# Designing a minibinder for TOG array regulator of axonemal microtubules protein 1-like

The target is TOG array regulator of axonemal microtubules protein 1-like, from Euteleostomi.

Target sequence, possibly a single domain: MDQELDTTVKVLLHKAGESNTFIREDVDKALRAMVSHVTPARAIVSLINGGQSHLHIAVRRCTAQHLSDVVEFMEPERILSGTKDMADRILPAAAKFAQDSSQETR

Starting binder sequence: SEESDLKKYSIRFAINVVLAFSKSKDPKVQKLVKDLTKALIKKMEDFPGDGDDELLEFLKKILN

A model of the two together, with the target as the first chain:
């Protein structure tokens, strides 16, 4: 039932690659609303799966923006008490985004 | 621009993750945090911004 989150996130992130600023703003609002209705861990995994390696820079920007927001609003106790699997997923993803430069994607 | 926004949010994501995991007692997590912190410091030093000095000092203390 919640399996559709990954699909919906991928569709929304694909739309973020549109050049129209109006569409990008609507995508951001939809993503924010959707991720607020699931657990932070689920939102983070779906965003990483859907957007981290995307070739389009606007999709990676959208992904990074929403990832940063989700982590910012998480309770630290929920993150540390979750699972080691979350650390193994989140920390490498953050490092990859921090190393992401336009030179690698030119 | 999307390029500058990507850099901004990538840095912010990394900062938030470092803060969230910095108190972990798991040695594997501690190593991952240190690796991320090194990448973050390098990125911030390559692209300096206002107010970064206090944050950079904090991040460098995490490596110790």
């Amino acid at each position: 039932m919640d399996q559709e989150l990954d699909t919906t996130v991928k569709v929304l992130l694909h739309k973020a690659g549109e050049s129209n600023t109006f569409i990008r703003e609507d995508v951001d609002k939809a993503l924010r609303a959707m991720v607020s209705h699931v657990t932070p861990a689920r939102a983070i995994v779906s965003l990483i799966n859907g957007g981290q390696s995307h070739l389009h820079i606007a999709v990676r920007r959208c992904t990074a923006q929403h990832l940063s927001d989700v982590v910012e609003f998480m309770e630290p106790e929920r993150i540390l008490s979750g699972t080691k699997d979350m650390a193994d997923r989140i920390l490498p993803a953050a490092a990859k985004f921090a190393q992401d430069s336009s030179q690698e994607t030119r | 621009s999307e390029e500058s926004d990507l850099k901004k949010y990538s840095i912010r994501f990394a900062i938030n993750v470092v803060l969230a995991f910095s108190k972990s007692k798991d040695p594997k997590v501690q190593k991952l945090v240190k690796d991320l912190t090194k990448a973050l410091i390098k990125k911030m030093e390559d692209f300096p911004g206002d107010g970064d000095d206090e944050l950079l000092e904090f991040l460098k203390k995490i490596l110790n």

All structures and binding effects described here come from computation, not from measurements at the bench.

## Trial 1: N16H and A39L

Swapping N16H and A39L into the starting design, our first reference, is predicted to be tolerated, with no real gain. On the binder's first helix, His16 stays against target Val71 and Glu72 but lacks the asparagine's hydrogen bond to the Ser68 backbone. On the second helix, Leu39 reaches target Ala95, Ala98 and Gln99. The loss and gain may cancel, and neither swap is kept.

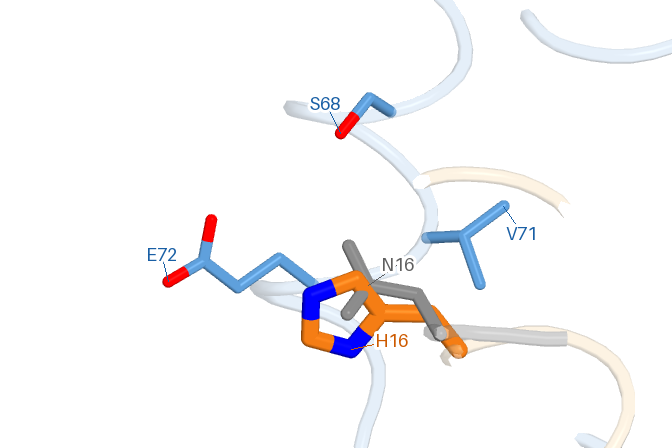
N16H beside target Ser68, Val71 and Glu72, with the old side chain gray, the new one orange and target residues blue. These views use one predicted model apiece and draw its polar contacts as dashes; the discussion ignores those that don't recur across predictions.

## Trial 2: R12A and A39Q

With R12A and A39Q, the modelled interaction is essentially unchanged. Shortening binder Arg12 removes most of its contact with target Ser68, while Gln39 adds a hydrogen bond to the target's Ala95 backbone. A bond this peripheral may do little more than replace one to water. The reference stands.

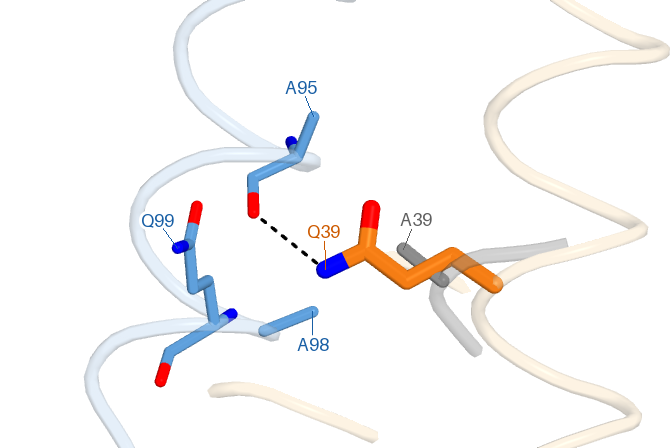
A39Q with target Ala95, Ala98 and Gln99.

## Trial 3: K43M

K43M is predicted to make no appreciable difference. Lys43, on the binder's second helix, only grazes target Ala98 and Ser101, and methionine settles against both. That extra contact apparently adds little, and lysine stays.

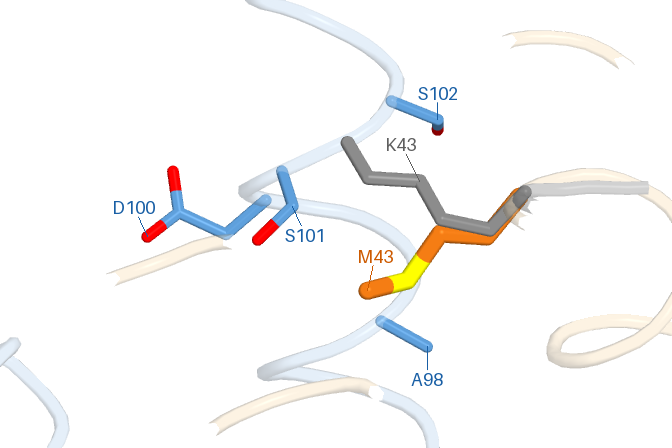
K43M near target Ala98, Asp100, Ser101 and Ser102.

## Trial 4: E2D and R12A

The pair E2D and R12A is predicted to be tolerated but brings no advantage, so it is dropped. Binder Glu2 forms salt bridges with target Arg24 and Arg61, whereas the shorter aspartate holds only Arg24. Ala12 again withdraws from target Ser68. Neither lost contact seems essential.

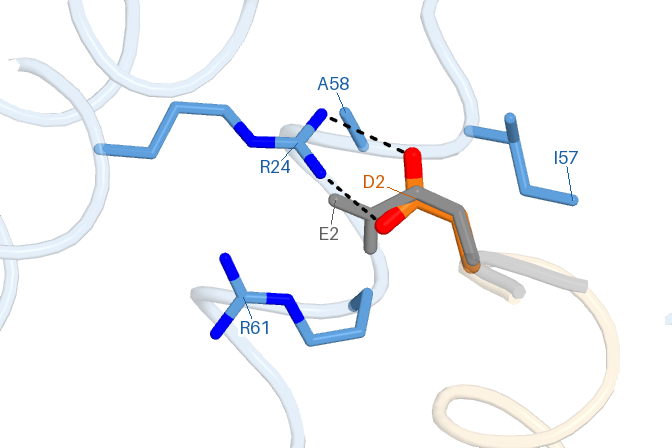
E2D with target Arg24, Ile57, Ala58 and Arg61.

## Trial 5: L6Y

With L6Y alone, the binder is predicted to bind more tightly. Leu6, on the first helix, lies among target Ile57, Arg60, Arg61 and Phe97. Tyrosine keeps these neighbours, extends to Ala64, Asp100 and Ser102, and hydrogen-bonds to Asp100. The site seems to have room for a ring, which can lie against the arginines' hydrocarbon stems while its hydroxyl meets the polar rim. This becomes the reference.

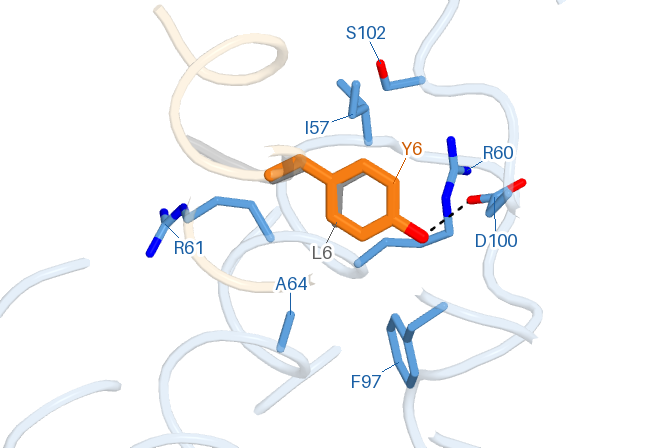
L6Y among target Ile57, Arg60, Arg61, Ala64, Phe97, Asp100 and Ser102.

## Trial 6: E3D, Y9H, F13Y and A14M

Combining E3D, Y9H, F13Y and A14M makes the modelled interaction much weaker. Binder Asp3 nearly loses touch with the target, His9 gives up target Arg61, and Asn16 loses a hydrogen bond to Ser68, although Met14 gains contact with Ala94, Phe97 and Ala98.

Binder Tyr13 keeps the phenylalanine's neighbours, including target Leu67, Val71 and Phe97. Burying a hydroxyl in such oily surroundings could be costly, but no swap can be blamed individually. All are discarded.

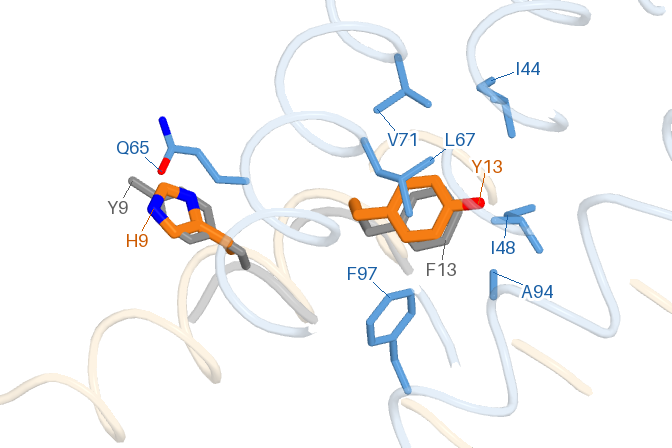
F13Y and Y9H with target Ile44, Ile48, Gln65, Leu67, Val71, Ala94 and Phe97.

## Trial 7: E3R and N16K

E3R with N16K is predicted to be damaging. Binder Arg3 retains target Ile57 but leaves Ser102 and Glu104. Lys16 gains a salt bridge to target Glu72 at the expense of the asparagine's hydrogen bonds to Ser68. An exposed charge pair may be poor compensation, though the swap at position 3 could equally be responsible. The reference is unchanged.

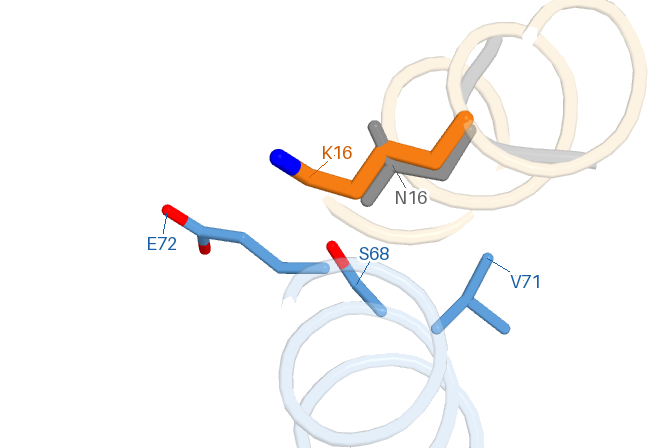
N16K beside target Ser68, Val71 and Glu72.

## Trial 8: S10A

The single swap S10A is predicted to weaken binding. Serine and alanine both touch target Phe97, so the direct contacts don't explain it. In the starting model, binder Ser10 hydrogen-bonds to the Phe97 backbone, which alanine's side chain cannot do. That bond is absent from the current reference, however, so its role is tentative. Serine stays.

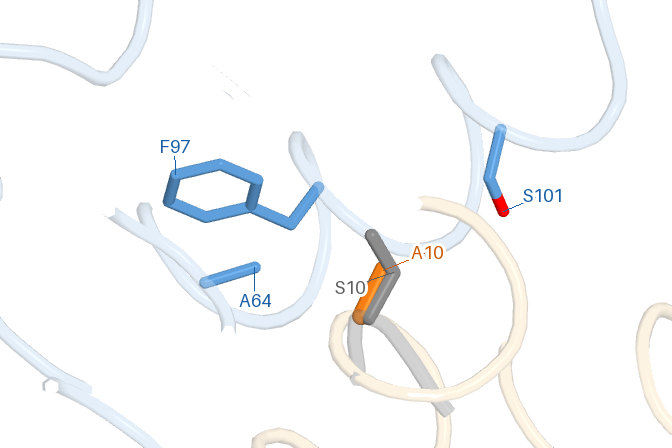
S10A with target Ala64, Phe97 and Ser101.

## Trial 9: V33Y

The modelled interaction gets weaker with V33Y, and the swap is dropped. Both side chains, on the binder's second helix, meet target Leu91, and the larger ring finds no new partner. Binder Tyr6 shifts from target Ser102 to Ser101 and Ala39 leaves Gln99, but the same happens in the previous two trials. Crowding is possible, though the contacts don't establish it.

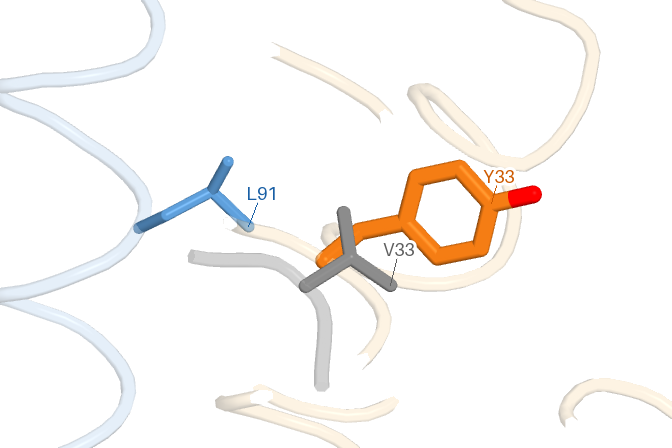
V33Y next to target Leu91.

## Trial 10: E3P, V17A, A20L and A39D

Together, E3P, V17A, A20L and A39D are predicted to be advantageous. Binder Ala20 touches only target Ile79, while leucine spreads across Val71, Met74, Pro76 and Ile79. A helical turn away, Ala17 largely relinquishes the valine's contacts with target Val71, Ile90, Leu91 and Ala94, so hydrophobic bulk moves along the helix.

Binder Pro3 keeps target Ile57 and sits where proline is easily accommodated, at the helix's start. Asp39 makes almost no contact. Leu20 is an attractive explanation, but it is not tested alone, and all four swaps enter the new reference.

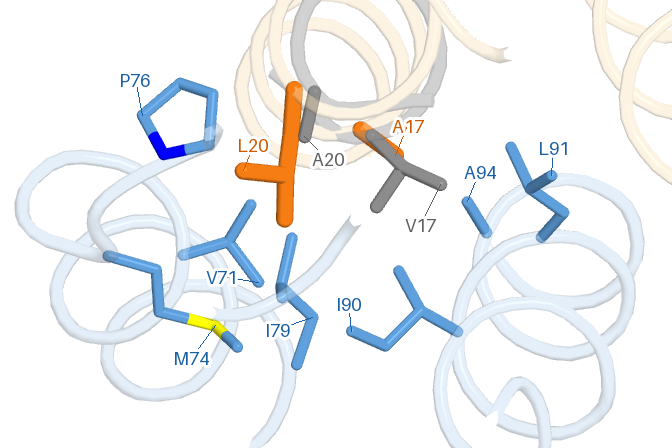
A20L and V17A with target Val71, Met74, Pro76, Ile79, Ile90, Leu91 and Ala94.

## Trial 11: F21Y

F21Y leaves predicted binding about where it was. The binder's ring stays against target Ile79, Ala87, Ile90 and Leu91, exchanges Met86 for Leu80, and gains a hydrogen bond to the Ala87 backbone. That bond may just repay the cost of taking the hydroxyl out of water. The reference keeps phenylalanine.

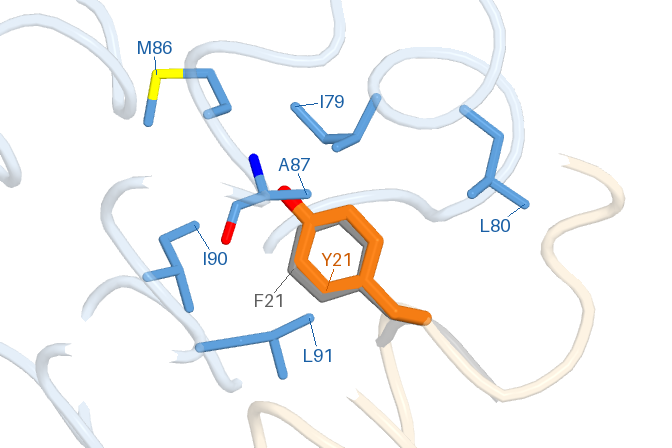
F21Y among target Ile79, Leu80, Met86, Ala87, Ile90 and Leu91.

## Trial 12: R12Q

R12Q is predicted to be neutral and is not adopted. Glutamine rests against target Ser68 just as the binder's arginine does. Along with the earlier alanine variants, this suggests that position 12 needs neither a positive charge nor a long side chain.

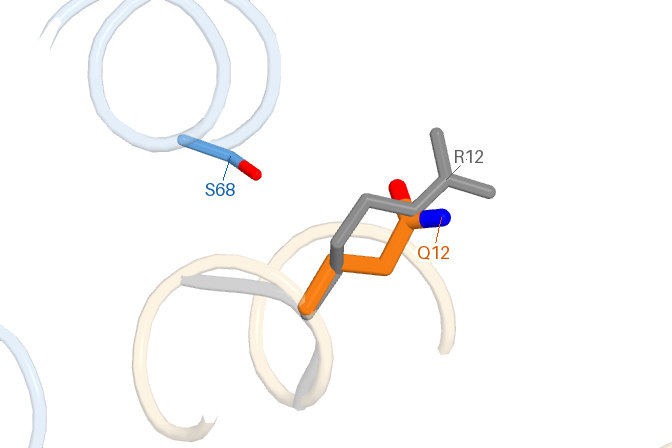
R12Q beside target Ser68.

## Trial 13: F13Q

On its own, F13Q is predicted to be severely damaging. Binder Phe13 sits between target helices, touching Leu67, Ser68 and Val71 on one side and Ile90, Ala93, Ala94 and Phe97 on the other. With glutamine, the binder can no longer be placed reliably, so its new contacts are unknown. A flexible amide is presumably a poor substitute for a ring in this hydrophobic groove. Phe13 stays.

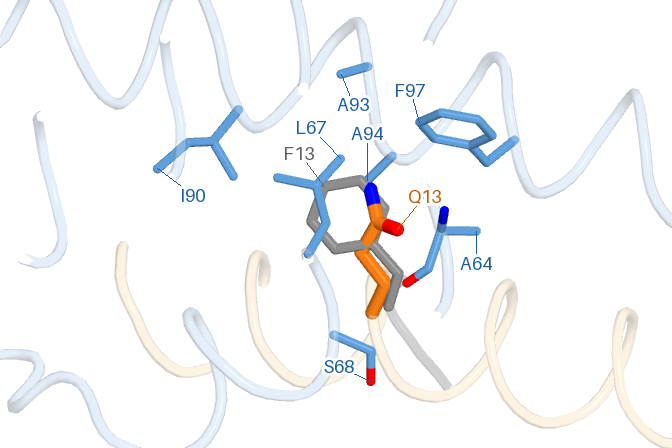
F13Q with target Ala64, Leu67, Ser68, Ile90, Ala93, Ala94 and Phe97.

## Trial 14: P3K, Y6I, F13L and F21L

A binder carrying P3K, Y6I, F13L and F21L is predicted to bind more weakly. Lys3 still meets target Ile57, but each aromatic replacement covers less of the target. Ile6 loses Phe97 and the Asp100 hydrogen bond among other contacts, Leu13 loses Ile90, Ala93 and Phe97, and Leu21 loses Ile79 and Met86. Hydrophobicity without the rings' reach appears insufficient, although the costs cannot be separated. None is retained.

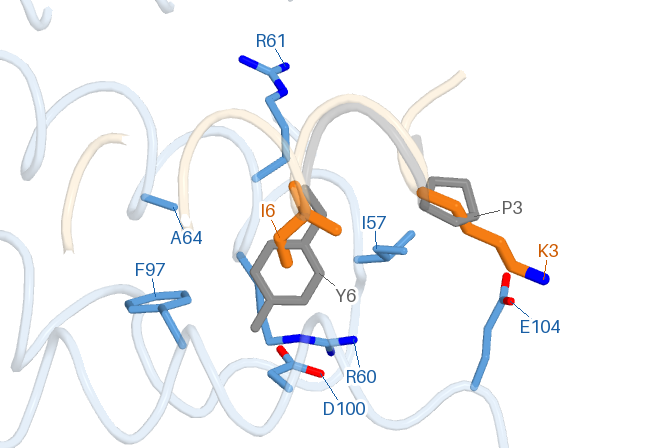
Y6I and P3K with target Ile57, Arg60, Arg61, Ala64, Phe97, Asp100 and Glu104.

## Trial 15: D5A, Y6F, K7R and I11L

The set D5A, Y6F, K7R and I11L is predicted to be tolerated, without improving on the reference. Binder Ala5 and Arg7 preserve contacts with target Arg61 and Thr105, respectively, and position 11 remains off the interface. Phe6 keeps most of the tyrosine's neighbours but cannot hydrogen-bond to target Asp100. The ring may therefore matter more than the hydroxyl, unless the other swaps compensate. The set is left behind.

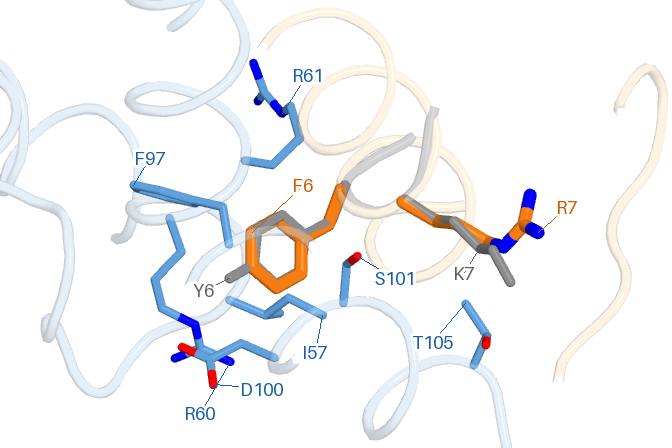
Y6F and K7R with target Ile57, Arg60, Arg61, Phe97, Asp100, Ser101 and Thr105.

## Trial 16: Y6N, Y9A, F13V and V29A

With Y6N, Y9A, F13V and V29A, the modelled interaction weakens sharply. Binder Asn6 touches only target Arg61, and Ala9 only Gln65. Val13 loses target Val71, Ile90, Ala93 and Phe97, while Ala29 scarcely reaches Ala87. Binder Glu2 also loses its salt bridge to Arg61. Removing the rings at 6 and 13 is the likeliest cause, given the earlier trials, but this combination cannot prove it. The reference holds.

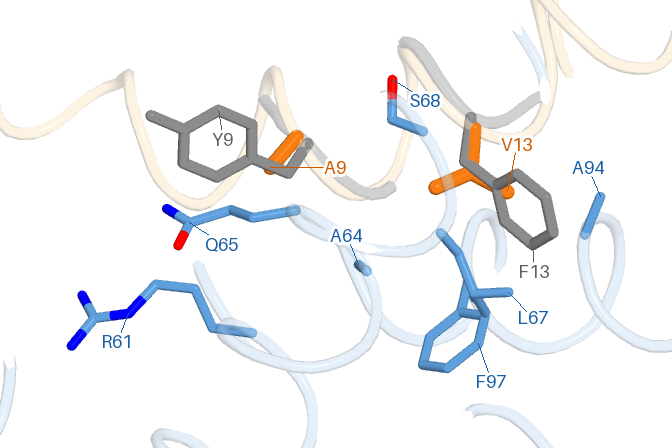
F13V and Y9A with target Arg61, Ala64, Gln65, Leu67, Ser68, Ala94 and Phe97.

## Trial 17: Y9A and F21Y

Pairing Y9A with F21Y makes the modelled interaction stronger, and both are carried forward. Binder Ala9 keeps target Ala64 and Gln65 but releases Arg61. Tyr21 again hydrogen-bonds to the target's Ala87 backbone, and binder Ser10 regains its bond to the Phe97 backbone.

Since F21Y alone is neutral on this same reference, the gain points to Y9A or to the pairing. A smaller residue at 9 might let the helix settle more comfortably while the rings at 6 and 13 hold it in place.

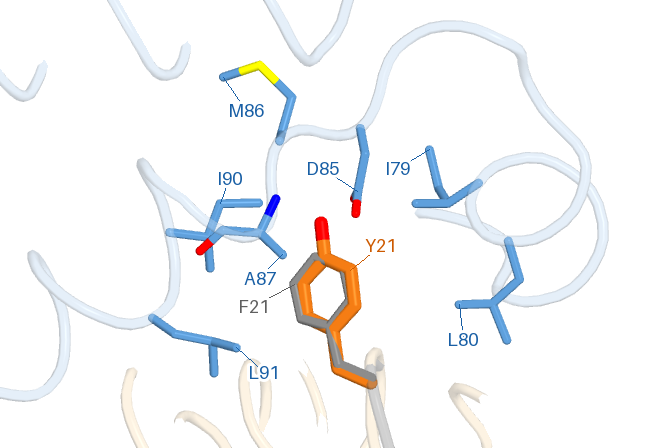
F21Y with target Ile79, Leu80, Asp85, Met86, Ala87, Ile90 and Leu91.

## The final design

The best design overall comes from trial 17 and carries E3P, L6Y, Y9A, V17A, A20L, F21Y and A39D. It is predicted to bind far more tightly than the starting design, with a confidently modelled interface.

Final binder sequence: SEPSDYKKASIRFAINAVLLYSKSKDPKVQKLVKDLTKDLIKKMEDFPGDGDDELLEFLKKILN

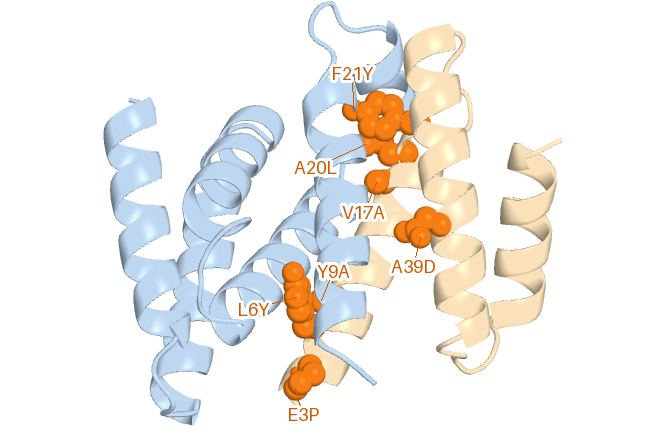
The whole final complex, with the target pale blue, the binder pale orange and side chains that differ from the start as orange spheres.

## What this target wants from a binder

The predictions favor a first helix that lays aromatic rings along the target's helical surface. The clearest preference is for phenylalanine at binder position 13, in the groove lined by target Leu67, Val71, Ala94 and Phe97. Position 6 favors tyrosine over leucine, reaching from target Ile57 and Arg61 toward Asp100, and phenylalanine appears acceptable. Position 21 takes either ring against target Ile90 and Leu91.

Around these anchors, the models favor serine at binder position 10 and, on evidence from combined swaps, alanine at 9 and leucine at 20 with alanine at 17. The best design also keeps Asn16 bonded to target Ser68 and an acid at position 2 facing target Arg24 and Arg61. The second helix supplies aliphatic contacts around target Leu91, while binder positions 12, 39 and 43 look permissive.

The predictions argue against polar or smaller side chains at binder position 13, shrinking the ring at 6, alanine at 10 and tyrosine at 33. Extra contacts at the periphery bring little predicted benefit on their own.